The target is nucleotide pyrophosphohydrolase from Bacillota: MNKQKQMKEVLDGLYMYLERLIPGIKKTAELYQGGNEGKANENMIDIIDGINWIIEGITATSEIQKEKIDITDMNEYFDEMVQAFENSDYVLLSDLLEYEIVPVLEKWEEKIAVSIGV

The starting binder is a nanobody, numbered sequentially along its chain: QVQLVESGGGMVQPGGSLRLSCAASGFNLYIAPMSWVRRAPGKGPEWVSTIGPFDIGTSYADSVKGRFTISRDNAKNTLYLQMNSLKPEDTALYYCTALDHGSDSDDFAPHYYWGQGTQVTVSS

Folding the sequences together gives this model.
């Protein structure tokens, strides 16, 4: 029971964080589109960290997920995002964030919502 | 309020052992990556060890591998560092740290928390 309660607390935390991260990523894509790369680049450090933390939390809670989340959906897009960031390819990076990364996170958020009853 | 409080430091002879504790309050330490960092006299901070969130693993600086063990007790909300085979170069102020994504701010940036440190002195 303590371990299952702990996993439910993780899922609650992931959901609340995704509620902040997803709009933050959308705003970061807009910052790149508007030429405010300085702030967008600062955000990217936190976005990369946040996505990794979510993946780890999803992995740790697989036993209690009502709809199984397949983290491999993110692998290729995450690698492309990091590479675009490292290459300063802000047009590609903005597109990856908005059209590839965000939809995967929204799908994950929906599945987490099912597991925690929201 | 997130708070980290270290304890268990002290004076010990070379070859001795100490166990440091870091009591956490205001957050669930299970969800956070947590680390021990030390600062020797006249030197900058040196990373010692990290335990991943969700019990996913541990890592150690080369200088402490095989001698130090990081662990946590989720029931007590406490992080530990077991230090064995202590050497004079282990003398330092030891801090625990946590990277917390559970902030209720409007922003998605994680928050870094540090304790006050606990002194370890290894000398004859």
């Amino acid at each position: 029971m303590n371990k299952q309660k702990q996993m439910k607390e993780v899922l609650d935390g992931l959901y609340m964080y995704l509620e902040r991260l997803i709009p933050g990523i959308k705003k970061t894509a807009e910052l790149y589109q508007g030429g405010n790369e300085g702030k967008a680049n600062e955000n990217m450090i936190d976005i990369i960290d946040g996505i990794n933390w979510i993946i780890e939390g999803i992995t740790a809670t697989s036993e209690i997920q009502k709809e199984k989340i397949d983290i491999t959906d993110m692998n290729e897009y995450f690698d492309e995002m990091v590479q675009a960031f490292e290459n300063s390819d802000y047009v590609l990076l903005s597109d990856l964030l908005e059209y590839e990364i965000v939809p995967v996170l929204e799908k994950w958020e929906e599945k987490i919502a099912v597991s925690i009853g929201v | 309020q997130v708070q980290l409080v270290e304890s268990g430091g002290g004076m010990v002879q070379p070859g001795g052992s100490l166990r440091l504790s870091c009591a956490a309050s205001g957050f669930n330490l299970y969800i956070a990556p947590m680390s021990w960092v030390r600062r020797a006299p006249g030197k900058g901070p040196e990373w010692v060890s990290t335990i991943g969130p969700f019990d996913i693993g541990t890592s150690y600086a080369d200088s402490v591998k095989g001698r130090f063990t990081i662990s946590r007790d989720n029931a007590k909300n406490t992080l530990y560092l077991q230090m064995n085979s202590l050497k004079p170069e282990d003398t330092a102020l030891y801090y625990c740290t946590a990277l917390d994504h559970g902030s209720d701010s409007d922003d998605f940036a994680p928050h870094y928390y540090w304790g006050q440190g606990t002194q370890v002195t290894v000398s004859s």

All structures and effects on binding described here are computed rather than measured.

The first variant carries H101F in the binder's CDR3 and is predicted to improve binding. The histidine lies against target Y17 and W53 and forms a hydrogen bond with target D49. Phenylalanine gives up that bond but keeps both aromatic neighbors, rests against target D49 and G50, and retains a backbone hydrogen bond to target R20. Fuller nonpolar contact appears to be worth more here than the polar interaction. This variant becomes the template, the best design so far and the one on which further replacements are made.

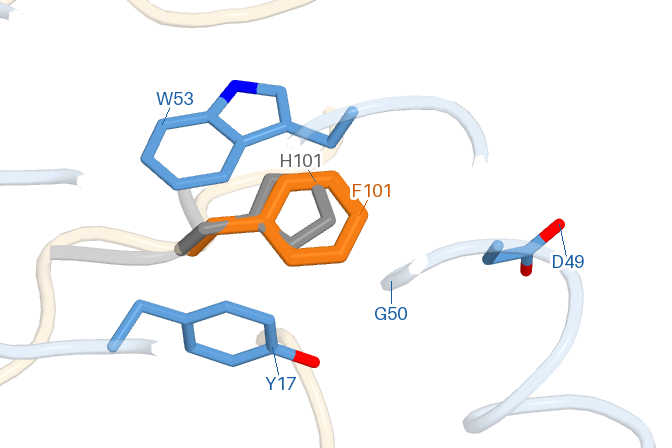
H101F is shown with the old side chain in gray, the new one in orange, and target Y17, D49, G50 and W53 in blue. The close-ups each come from a single predicted structure, whose polar contacts are dashed; the text counts only contacts that most of the models share.

The combination F54M+S103M+A109D+Y112I is strongly disfavored by the calculation. In the template, binder F54 sits among target V10, W53, E56, G57 and A60, while binder S103 bonds to target R20 through the backbone. Binder A109 touches target D46, and binder Y112 grazes target D46 and D49. The variant has no reliably modelled pose, so its contacts cannot be compared. Losing the ring at 54 or placing a carboxylate beside target D46 could each be costly, but neither is isolated. The template stays.

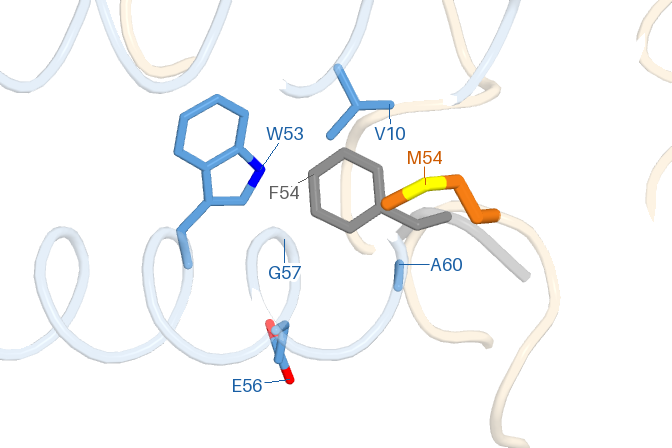
F54M is shown near target V10, W53, E56, G57 and A60, with the variant laid onto the template's pose.

For F54Y+L99K+S103D+F108R, the predicted effect is strongly negative. Again the variant cannot be placed on the target with confidence. Binder L99 has little contact to lose, only brushing target D49, but binder F108 fills a broad site made of target Y17, R20, L21, G24, N43, D46 and I47. Altering two well-surrounded phenylalanines while adding charges to CDR3 plausibly disrupts the fit, though the cost cannot be apportioned. None of these replacements is kept.

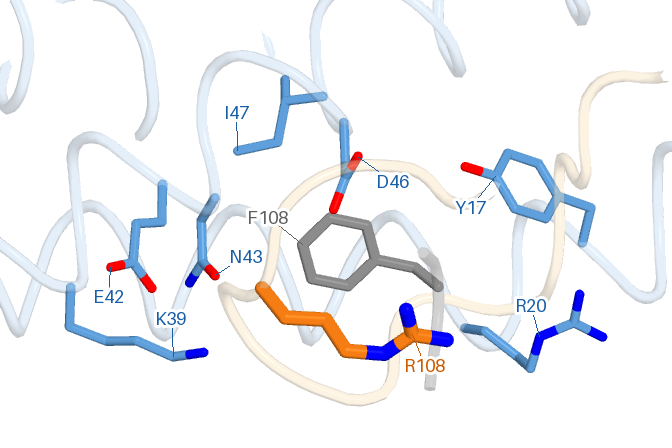
F108R is shown near target Y17, R20, K39, E42, N43, D46 and I47, with the variant laid onto the template's pose.

D107S, in CDR3, leaves predicted binding essentially unchanged. Aspartate and serine both make a backbone hydrogen bond to target R20. A bond made through the main chain can survive a change of side chain, and the negative charge seems to add little. The template retains D107.

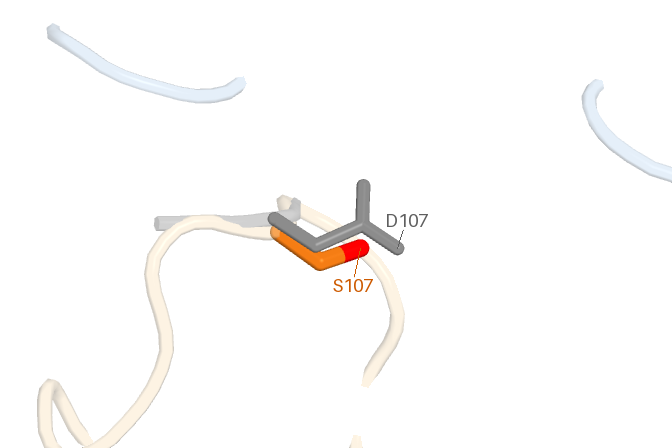
D107S is shown, with no target residue close enough to be drawn.

Y30G, in CDR1, is computed to be unfavorable. The tyrosine both leans on target Q6 and forms a hydrogen bond with it, whereas glycine makes no lasting contact. The lost interactions are the likely cause, although glycine may also loosen the loop. Y30 stays in the template.

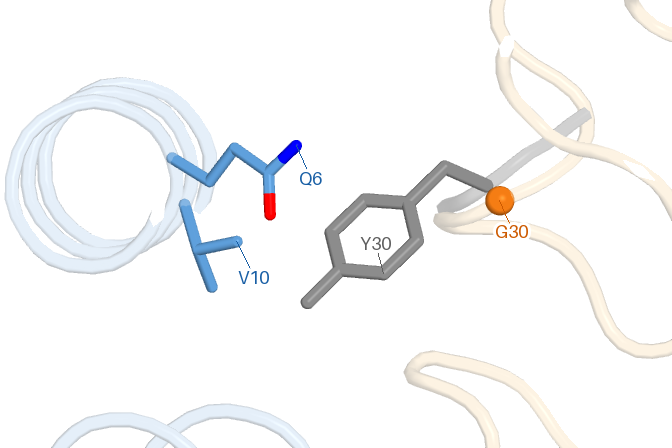
Y30G is shown beside target Q6 and V10.

On its own, F108R is predicted to impair binding severely. Arginine preserves the backbone hydrogen bond to target Y17, still touches target L21 and G24, and adds a hydrogen bond to target N43. It loses the ring's packing against target Y17, R20, D46 and I47. A flexible, charged chain seems a poor substitute for a flat hydrophobic face, even with a new polar partner. The replacement is discarded, and it may account for much of the loss in the earlier combination that contains it.

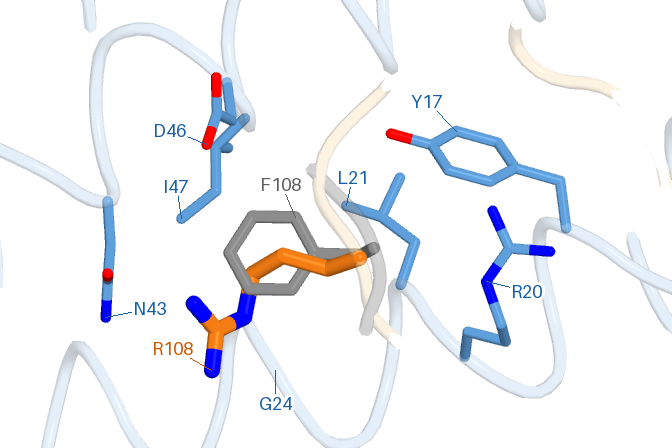
F108R is shown among target Y17, R20, L21, G24, N43, D46 and I47.

The calculation is indifferent to Y112D in CDR3. Tyrosine only skims target D46 and D49, and aspartate has no steady contact. This ring, unlike the one at 108, appears to lie too far out to matter. The template is unchanged.

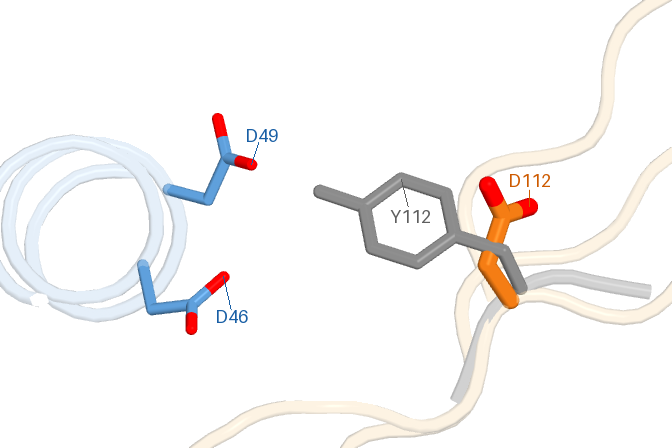
Y112D is shown near target D46 and D49.

G102L, in CDR3, is favored by the calculation. Glycine has no persistent contact, while leucine reaches target G13 and W53. A glycine in a helix, such as target G13, leaves a shallow hollow that a partner's side chain can fill. The added nonpolar contact apparently outweighs the loss of the backbone hydrogen bond between binder D107 and target R20. The template now carries H101F+G102L.

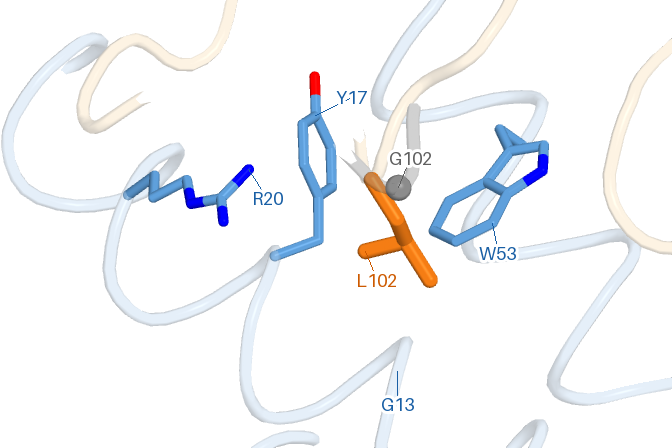
G102L is shown with target G13, Y17, R20 and W53.

The predicted effect of I31L+I56S+S103G+S105P is positive. In CDR1, leucine 31 keeps the backbone hydrogen bond to target W53 but shifts its packing from that residue to target V10. In CDR2, serine 56 gives up isoleucine's contact with target T59 and only grazes target E56. In CDR3, glycine 103 loses a backbone hydrogen bond to target R20, while proline 105 maintains one.

The changes spread beyond the replaced positions. Binder N28 gains a hydrogen bond to target E9, and binder L102 gains contact with target Y17 and a backbone bond to target R20. Binder Y30 loses its hydrogen bond to target Q6, and binder A109 leaves target D46. Glycine and proline may help CDR3 settle into a better shape, but no single replacement can be credited. All four enter the template.

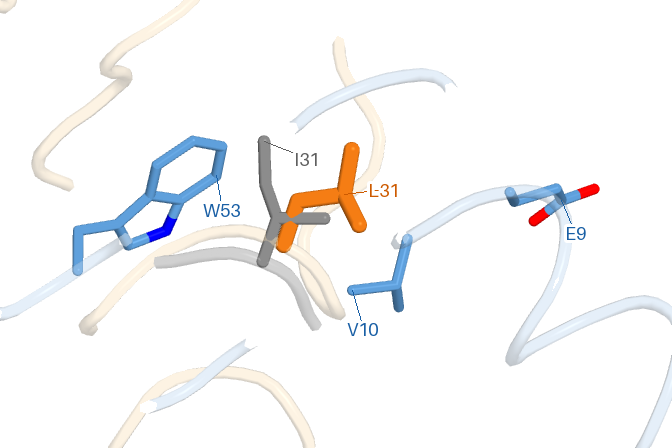
I31L is shown with target E9, V10 and W53.

Y30F+F54W+D104S+F108Y is predicted to impair binding. Each new ring has a narrower set of partners: position 30 loses target V10, position 54 loses target A60, and position 108 loses target N43. Serine 104 preserves the backbone bond to target R20. Elsewhere, binder N28 loses its bond to target E9, and binder L31 moves from target V10 to W53. The aromatic sites may be sensitive to ring size and hydroxyl groups, though the effects cannot be separated. The variant is set aside.

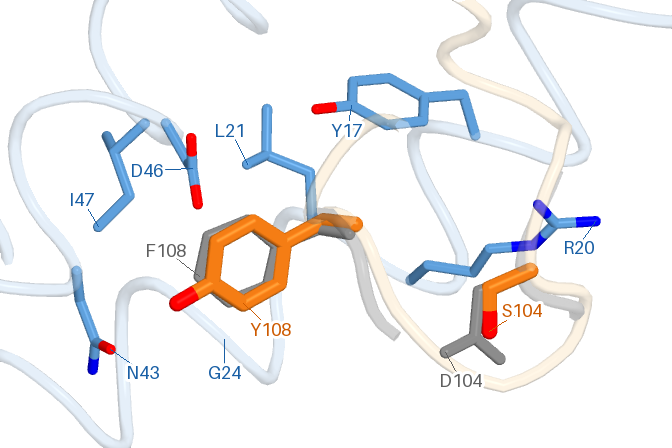
F108Y and D104S are shown with target Y17, R20, L21, G24, N43, D46 and I47.

T58I, in CDR2, is computed to be neutral. Neither threonine nor isoleucine holds a contact with the target, so the added hydrophobic surface presumably has nothing to meet. The template keeps T58.

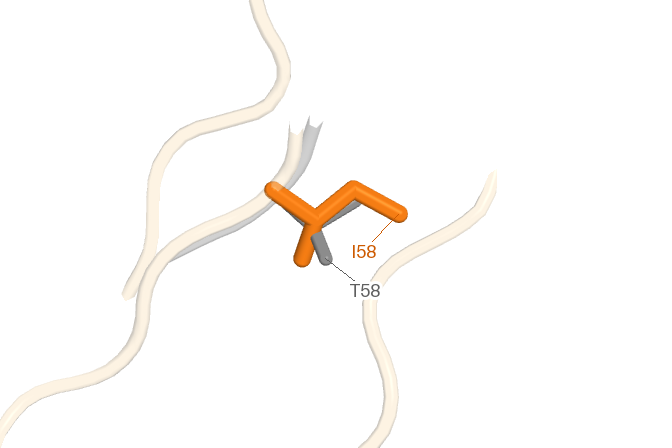
T58I is shown, with no target residue near enough to appear.

L31M+P33Q+D107S+Y112D makes no appreciable difference to predicted binding. Methionine 31 keeps the contact with target V10 and the backbone bond to target W53, and also reaches target E9. Glutamine 33 loses proline's faint contact with target W53, position 107 still brushes target R20, and position 112 remains clear of the target. Binder A109 regains target D46, while binder N28 loses its bond to target E9 and binder P53 leaves target E56. These shifts may be individually small or may cancel. The template stands.

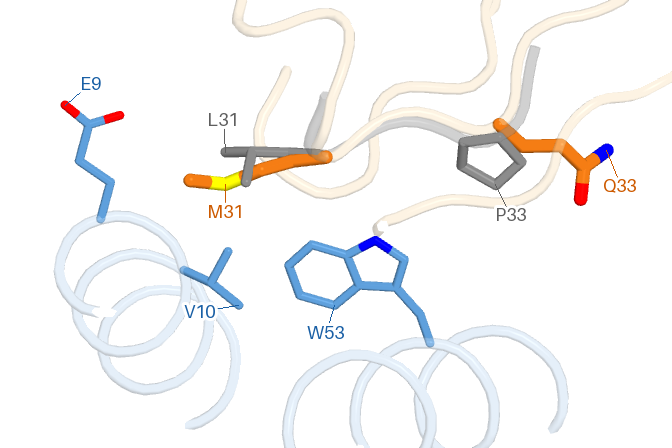
L31M and P33Q are shown with target E9, V10 and W53.

With S56G in CDR2, the predicted effect is negligible. Serine makes only glancing contact with target E56, and glycine makes none that lasts, suggesting that this side chain contributes little. Serine is retained.

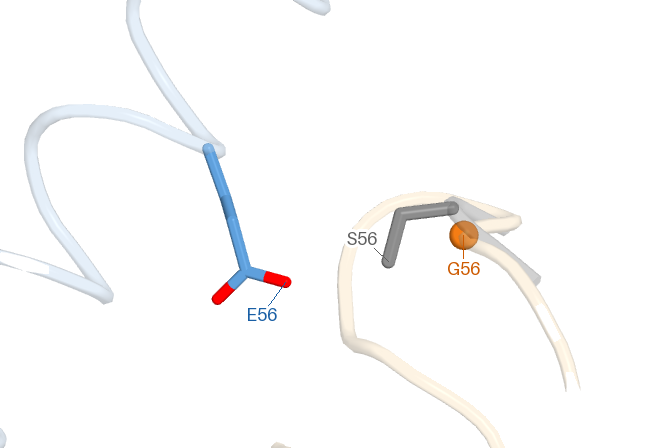
S56G is shown beside target E56.

P33E, in CDR1, is neither favored nor disfavored by the calculation. Proline's slight contact with target W53 disappears, glutamate finds no steady partner, and binder P53 again loses contact with target E56. As with glutamine at this position, the losses seem tolerable. The replacement is not carried forward.

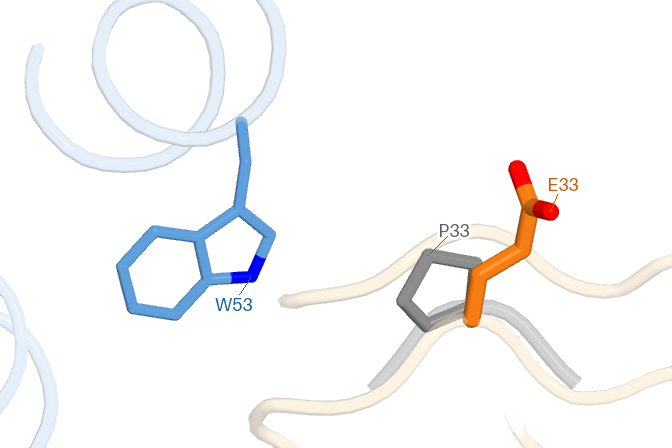
P33E is shown near target W53.

Predicted binding stays about the same with L99I in CDR3. Neither isomer has a sustained contact with the target in this template, which probably explains why moving the side chain's branch matters so little. L99 remains.

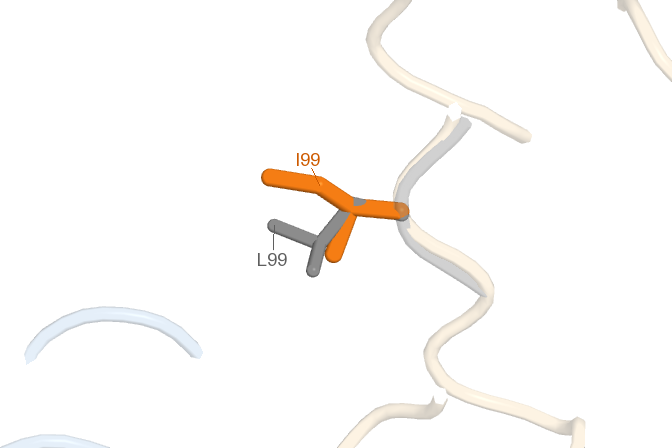
L99I is shown, with no target residue within drawing distance.

The best design overall carries I31L+I56S+H101F+G102L+S103G+S105P. It is computed to be far more favorable than the starting nanobody, and its interface is modelled with confidence.

Its sequence is: QVQLVESGGGMVQPGGSLRLSCAASGFNLYLAPMSWVRRAPGKGPEWVSTIGPFDSGTSYADSVKGRFTISRDNAKNTLYLQMNSLKPEDTALYYCTALDFLGDPDDFAPHYYWGQGTQVTVSS

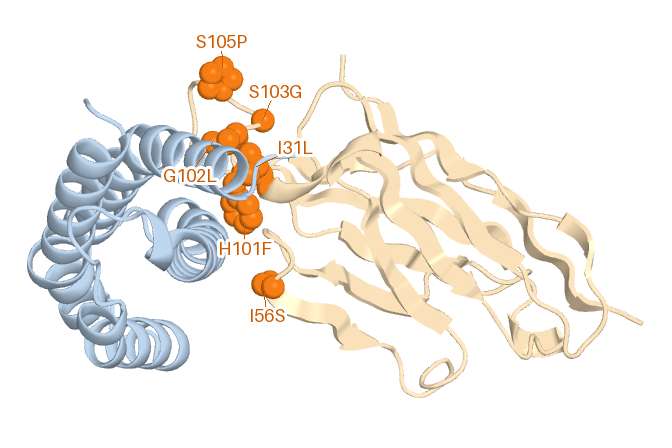
The final complex is shown with the target in pale blue, the binder in pale orange, and side chains that differ from the start as orange spheres.

For this target, the predictions favor a binder that covers the helical surface around target Y17 and W53 with closely fitting nonpolar side chains. Binder position 108 has the clearest preference, for phenylalanine in the site bordered by target Y17, L21 and I47. Phenylalanine at 101 and leucine at 102 each improve predicted binding as single replacements, and both cover a target glycine, G50 and G13 respectively. Phenylalanine at 54 covers target G57 in a similar way, and every variant that replaces it is disfavored, although always alongside other replacements. In CDR1, tyrosine at 30 is favored over glycine, while position 31 accommodates leucine or methionine against target V10.

The favored design also holds backbone hydrogen bonds to target Y17, R20 and W53, which probably depend more on loop shape than on side-chain identity. Binder positions 33, 56, 58, 99, 107 and 112 accept some replacements with little predicted gain or loss. The predictions argue against putting arginine in the site at 108, stripping the side chain from 30, or exchanging several interface rings at once on the assumption that aromatic residues are equivalent.